An antibody Fv against the bacterial protein CutA

A proline sits in a loop just beyond the end of a helix in CutA, a bacterial divalent-cation tolerance protein. Around it lie the helices, strands and loops that form the site for a designed antibody Fv. All structures and effects on binding described here are inferred by computation, and none has been observed experimentally.

Target sequence: MRFVVFITVPDEETGVKIARWLVEKKLAACINIIPISKSVYIWKGKVEEHPEFLLVVKTKEKVFDMLKEEVEKIHPYTVPEIIGFEIKKSAEKYANWWDEIIPD

Starting Fv: VH: EVQLVESGGGLVQPGGSLRLSCAASGFTIGDYYMHWVRQAPGKGLEWVARIDPEEGTTRYADSVKGRFTISADTSKNTAYLQMNSLRAEDTAVYYCARVDTSGPPSPYVFDYWGQGTLVTVSS VL: DIQMTQSPSSLSASVGDRVTITCRASQDTNAPTDLLLAWYQQKPGKAPKLLIYWKNRLQSGVPSRFSGSGSGTDFTLTISSLQPEDFATYYCQQRWGDSWTFGQGTKVEIK

Co-folded model of the target and the binder:
Amino acid sequence: MRFVVFITVPDEETGVKIARWLVEKKLAACINIIPISKSVYIWKGKVEEHPEFLLVVKTKEKVFDMLKEEVEKIHPYTVPEIIGFEIKKSAEKYANWWDEIIPD
Amino acid sequence: EVQLVESGGGLVQPGGSLRLSCAASGFTIGDYYMHWVRQAPGKGLEWVARIDPEEGTTRYADSVKGRFTISADTSKNTAYLQMNSLRAEDTAVYYCARVDTSGPPSPYVFDYWGQGTLVTVSS
Amino acid sequence: DIQMTQSPSSLSASVGDRVTITCRASQDTNAPTDLLLAWYQQKPGKAPKLLIYWKNRLQSGVPSRFSGSGSGTDFTLTISSLQPEDFATYYCQQRWGDSWTFGQGTKVEIK
């Protein structure tokens, strides 16, 4: 089952390094790195805001646990955002390429 | 305000046991990973163990696996280290330290340390 | 299994000097470990105190004369103008998963 995983990181350099790490390990077919202009959250009882980066990870459900473990090893946050979404539909040629990179 | 107070150190013979306590105040240990880090006399720092008091999951350094058990009691806001089969090389000051887990942006670092308790393993 | 090697093991300096301490990690792969690097200060008989996290971010309350830098396997702590309260032992530390490795320490002494 094809999965898209969101991972939030503190800066672009970290995002690029994690993205390369995951692709080289074949835990992701492709990763987009997207600037987040501001993340807004409560931390230690106060509303905080700061910029971050989002990794949009194209992968498979069967490798999610391994992907999560690899990210947790190297992620600078104690409680990193690692959330997965099932893909219902895709353009056929793109899905075929995805399946070639990460076989079922 | 924030305090970590270690206790339970002392002199023990090789093969003996000790239980260390780390009493926390000024914060709730359920919002933190609790760690033990030790320092042999005149030596550097060595990580020993970690517990997530909320989930109960634990991790250990290879040098102590099977001999040491970390635990936590959130109702007493206290972490513990049960040390069994002690060896001379376990002689150290044992520090309790915390890692903030209260939100995603928390850096995975030891942001506060107790003052330590000395464990001496000697015949 | 990561080893952290600090250099020098000790140094003597005067108040006002610029001090540089280096730390080398044994792991030299493409691993994205730069932000897993921290620096701690320890005075005699005291617990360690966090100075720098994520390679170059100052912990709250740490004076701006402290700075961190580096990439890959080579990292540096710099004290731009040494003060009397900075005479201490400094440790680098890197995390890999739940594995925490400290350097052997660098003692900064009064000349």

Binder residues are marked HC for the heavy chain or LC for the light chain, and unmarked residues belong to CutA. Numbering is sequential along each chain and follows no antibody scheme.

The proline is P76. In the starting model, CDR-H3 runs alongside P76 and T78 and reaches Y41, W43 and K44. CDR-L1 covers the helical residues T14, K17, I18, W21 and I74, while CDR-L3 meets the helix end from K73 to H75. In CDR-L2, LC W54 rests against P10, P76 and Y77, and LC R57 pairs with D11. Each round is compared with the parent sequence, the best design up to that point.

Round 1 makes the edit LC L35A in CDR-L1, and predicted affinity is essentially unchanged. The leucine touches T14 and P76, whereas the shorter alanine reaches only P76. A backbone hydrogen bond from HC P107 to T78 also disappears. Neither contact seems essential here, and the parent sequence stays.

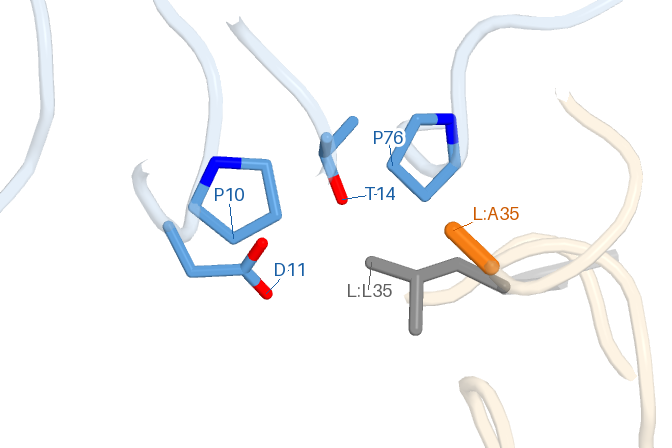
LC L35A near P10, D11, T14 and P76, with the old side chain in gray, the new one in orange and target residues in blue. Dashes in these pictures mark polar contacts in a single prediction; a bond that most other predictions lack is treated as absent in the text.

In round 2, HC S106G in CDR-H3 ranks about level with the parent sequence and is not kept. Removing the hydroxyl costs a hydrogen bond to W43, but the backbone bonds to T78 survive, and HC D100 now touches W43. The position probably works mainly through its backbone.

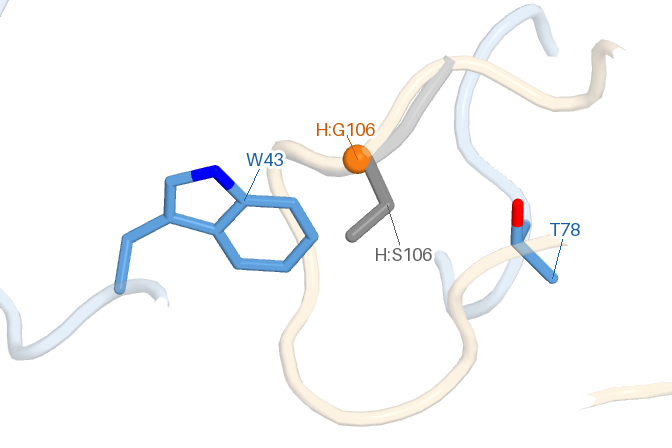
HC S106G beside target residues W43 and T78.

Round 3 tries LC P32K in CDR-L1, with no appreciable change in predicted binding. The proline lies against K17, I18, W21 and I74, and lysine exchanges this packing for a backbone hydrogen bond to K17. Elsewhere LC L35 gains P10 and LC W96 loses K73. The contacts do not explain why so much lost packing is tolerated. Proline is retained.

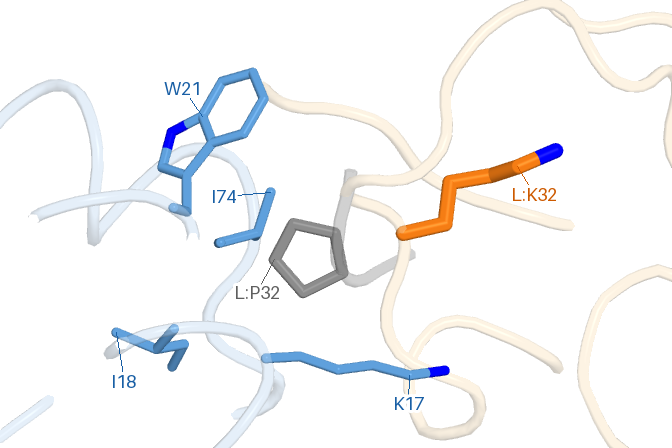
LC P32K with target residues K17, I18, W21 and I74.

With LC R95D in round 4, predicted affinity falls sharply. This CDR-L3 arginine donates hydrogen bonds to the backbone of K73 and H75, where the helix ends. The variant cannot be placed reliably on the target, so its contacts are unknown. Helix ends of this kind expose carbonyl oxygens, however, which would plausibly welcome a positive donor and repel aspartate.

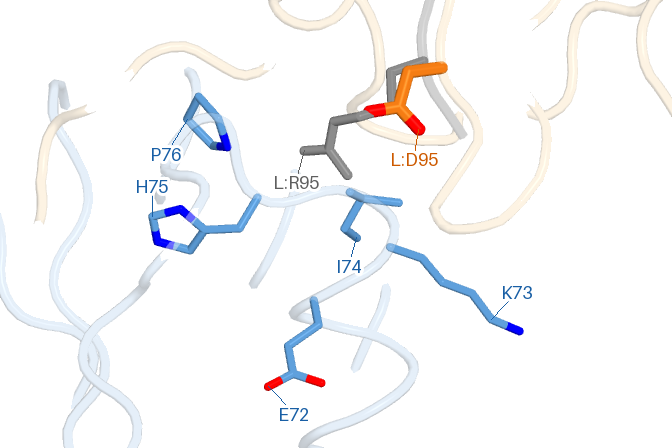
LC R95D and the target stretch from E72 to P76.

The edit in round 5, LC L36F in CDR-L1, is predicted to weaken binding. Leucine rests on I74, and the phenylalanine variant yields no dependable bound model. A large, rigid ring may be hard to fit beside the helix end.

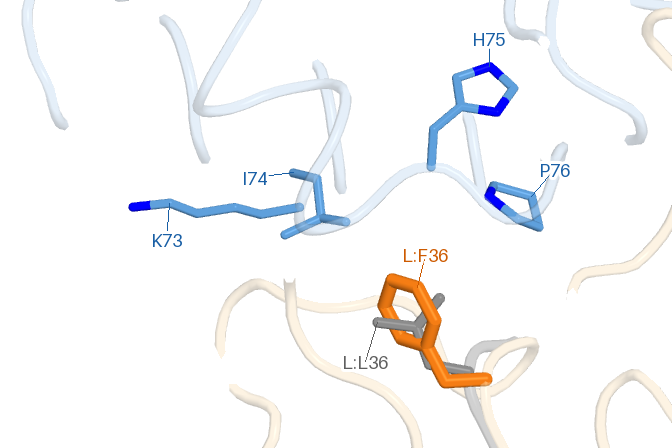
LC L36F near target residues K73, I74, H75 and P76.

Round 6 introduces HC P107T in CDR-H3, which ranks far worse. The proline's backbone hydrogen-bonds to T78, while the placement of the threonine variant is uncertain. Since the same bond vanishes harmlessly in round 1, a likelier explanation is that the proline ring helps to hold the loop in shape.

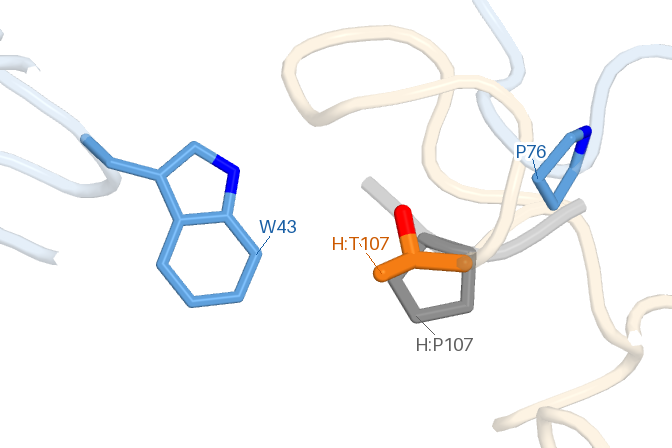
HC P107T, laid onto the earlier design's pose, with target residues W43 and P76.

In round 7, LC W96Y in CDR-L3 is predicted to strengthen binding. Tryptophan touches W21, K73 and I74, and tyrosine keeps only K73 and I74. LC K55 also comes close to the similarly charged K17. Neither change is an obvious gain, though the smaller ring may sit more easily against the helix. LC Y96 joins the parent sequence.

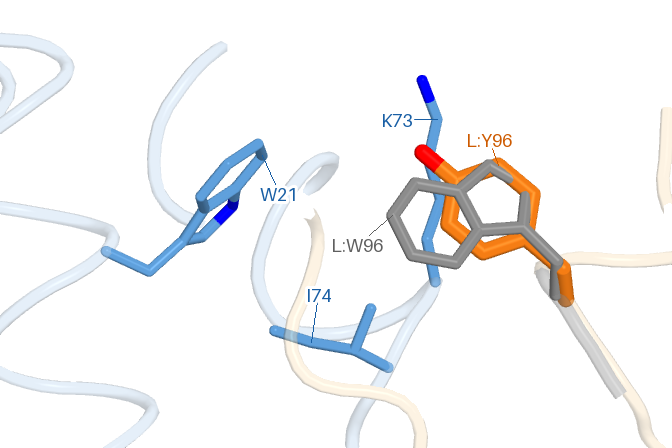
LC W96Y with target residues W21, K73 and I74.

Round 8 tests LC D34N in CDR-L1, and predicted affinity falls. The aspartate lies against K17 and forms a salt bridge with it, but is also near the negative E13. Asparagine hydrogen-bonds to both and stays against K17, while LC K55 is no longer close to that lysine. The salt bridge appears to be worth more than the new bonds and the relief of repulsion together.

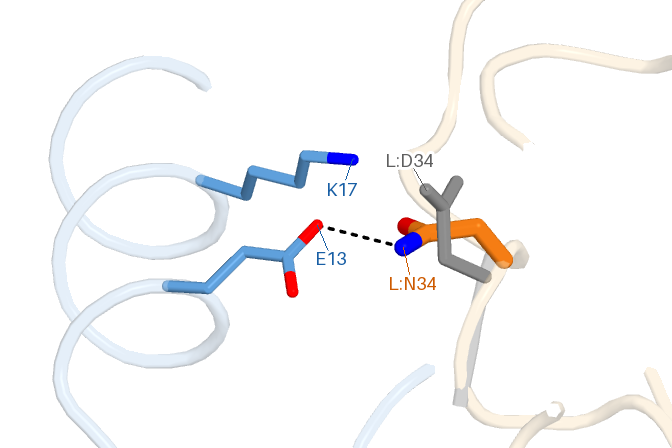
LC D34N beside target residues E13 and K17.

HC Y108H, in round 9, leaves predicted affinity about where it was. This CDR-H3 tyrosine bonds backbone to backbone with P76 and leans on Y77 and T78. Histidine instead bonds to the backbone of H75 and Y77 and touches P76 through T78. LC R95 gains a bond to the E72 backbone, and HC Y33 loses T78. Gains and losses seem to cancel, and tyrosine stays.

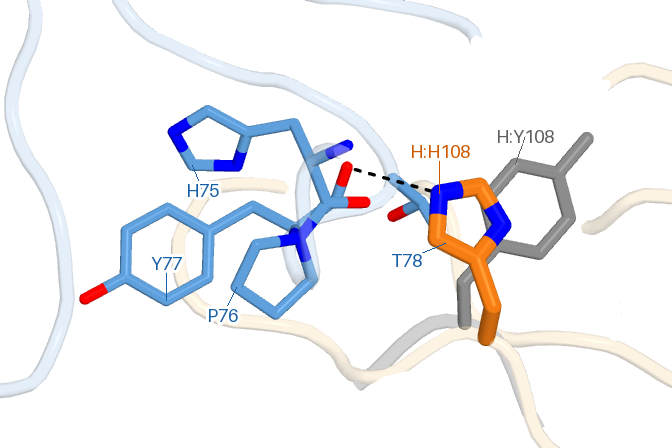
HC Y108H along target residues H75 to T78.

Round 10 makes the edit LC R95H, and the design ranks worse. Where arginine bonds to the backbone of K73 and H75, histidine only grazes K73. HC Y33 and HC T101 also lose contact with T78. Shorter and mostly uncharged, histidine probably cannot serve the helix end as arginine does.

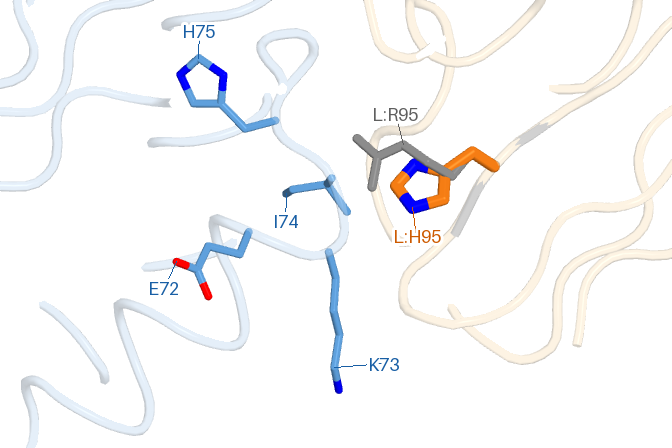
LC R95H with target residues E72 to H75.

In round 11, LC P32D is predicted to weaken binding. Aspartate keeps contact with K17 and adds a salt bridge to it, and LC R95 gains a bond to the E72 backbone, but the packing on I18, W21 and I74 is gone. The ion pair may not repay the cost of placing a carboxylate by this largely nonpolar patch.

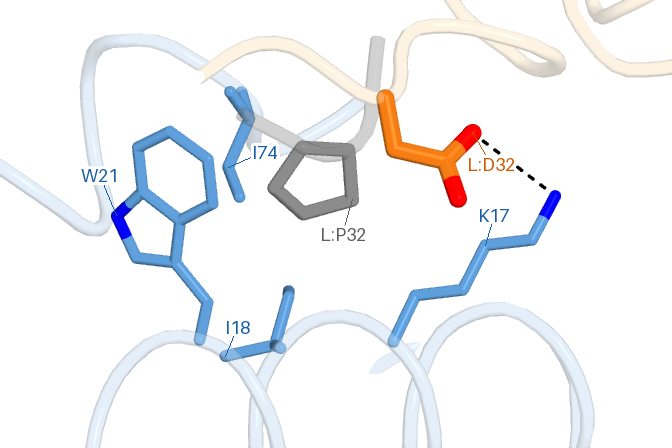
LC P32D near target residues K17, I18, W21 and I74.

Round 12 brings LC G97R in CDR-L3, and predicted affinity falls steeply. Glycine forms a main-chain hydrogen bond with the backbone of K73, and no trustworthy arrangement emerges for the arginine variant. So close an approach may leave little room for a large side chain, or may need a backbone conformation that favors glycine.

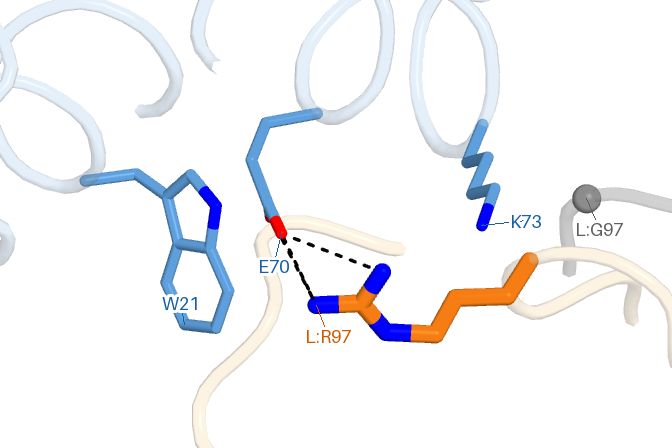
LC G97R with target residues W21, E70 and K73.

The edit in round 13, LC L35I, ranks better. Both isomers touch T14 and P76, so the contacts do not account for the difference. Isoleucine branches nearer the backbone and might steady the loop or fit the surface more closely. It is carried forward alongside LC Y96.

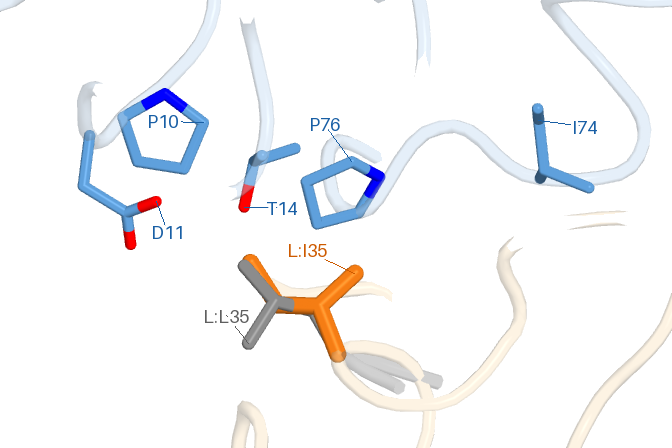
LC L35I among target residues P10, D11, T14, I74 and P76.

With LC P32I in round 14, predicted affinity falls. In the present parent sequence the proline touches K17, W21 and I74. Isoleucine holds W21 and I74 but loses K17, and the neighboring LC A31 comes away from W21, which suggests that the loop shifts.

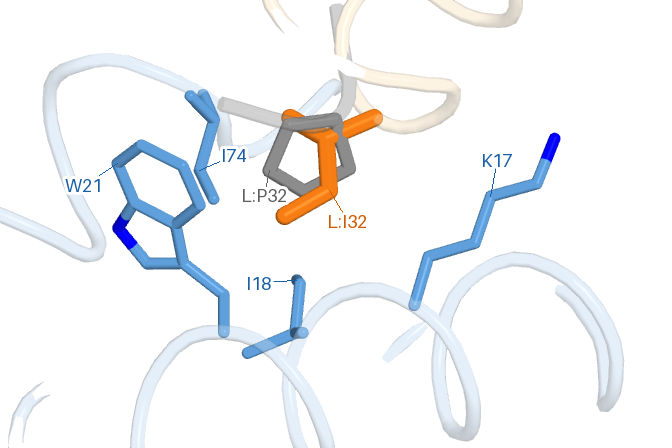
LC P32I beside target residues K17, I18, W21 and I74.

Round 15 tries LC P32M, which ranks far worse. Methionine keeps K17 and I74 but loses W21. Along the loop, LC A31 also leaves W21, LC D34 stops packing against K17 and LC L36 leaves P76. Nonpolar character alone seems insufficient here. Proline may help to organize CDR-L1, although the neutral result for lysine in an earlier parent sequence shows that it is not always required.

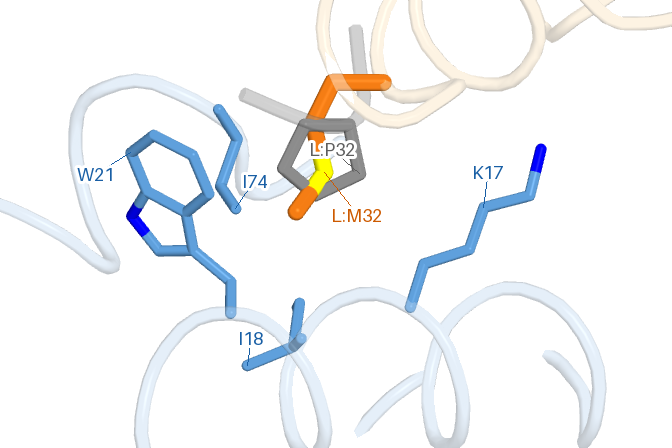
LC P32M with target residues K17, I18, W21 and I74.

In round 16 the edit is LC L36N, and predicted affinity rises. Leucine's nonpolar contacts with I74 and P76 give way to a hydrogen bond to the I74 backbone. Taken with the phenylalanine result, this suggests that a compact donor for a carbonyl at the helix end suits the position better than hydrophobic bulk. LC N36 enters the parent sequence.

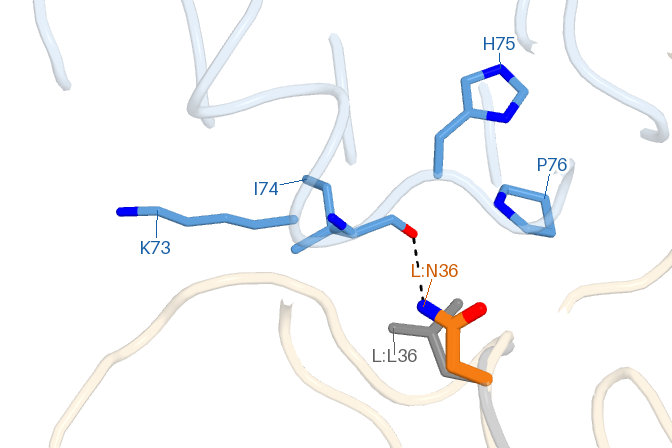
LC L36N near target residues K73, I74, H75 and P76.

Round 17 tests LC I35F, which is predicted to weaken binding. Isoleucine now touches only P76, whereas phenylalanine reaches T14, K17, I18, I74 and P76. The wider contact does not explain the loss, but the ring may gain it at the price of crowding or loop strain. Isoleucine stays.

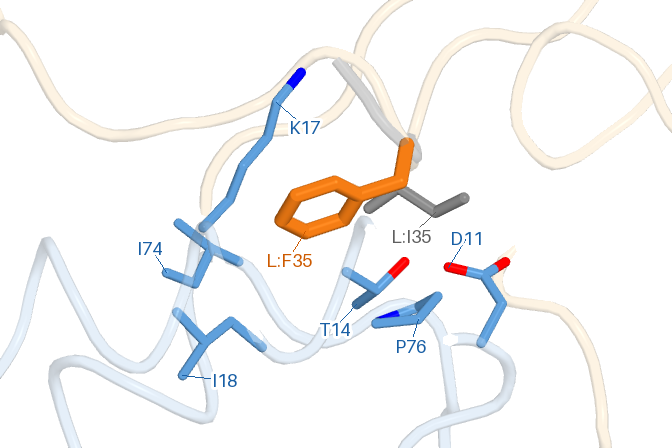
LC I35F among target residues D11, T14, K17, I18, I74 and P76.

The best design overall carries LC L35I, LC L36N and LC W96Y, with the heavy chain unchanged. It ranks far better than the starting Fv, and its interface is predicted with moderate confidence.

Final Fv: VH: EVQLVESGGGLVQPGGSLRLSCAASGFTIGDYYMHWVRQAPGKGLEWVARIDPEEGTTRYADSVKGRFTISADTSKNTAYLQMNSLRAEDTAVYYCARVDTSGPPSPYVFDYWGQGTLVTVSS VL: DIQMTQSPSSLSASVGDRVTITCRASQDTNAPTDINLAWYQQKPGKAPKLLIYWKNRLQSGVPSRFSGSGSGTDFTLTISSLQPEDFATYYCQQRYGDSWTFGQGTKVEIK

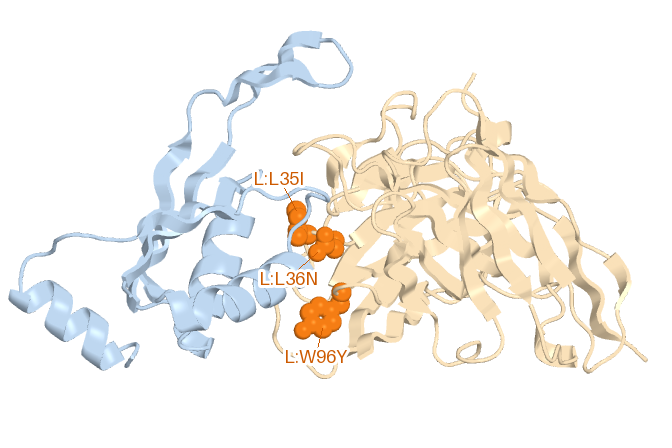
The whole final complex, with the target in pale blue, the binder in pale orange and the side chains that differ from the start as orange spheres.

The predictions favor a binder that satisfies the exposed CutA backbone from K73 to T78. At the helix end, this means a long, positive donor at LC R95, a compact amide at LC N36 and glycine at LC G97, with tyrosine preferred over tryptophan at LC 96. Along the following loop, CDR-H3 bonds largely through its own backbone, favoring proline over threonine at HC 107 while tolerating glycine at HC 106 and histidine at HC 108. Toward the other helix, the models favor a negative LC D34 to pair with K17, isoleucine at LC 35, and proline at LC 32, where no tested replacement ranks better. The packing of LC W54 and the salt bridges from LC R57 to D11 and HC D100 to K44 appear in both starting and final models, but their worth is untested. The changes to avoid are phenylalanine at LC 35 or LC 36, aspartate or histidine at LC 95, arginine at LC 97, loss of the charge at LC 34, and an acidic or larger nonpolar side chain at LC 32.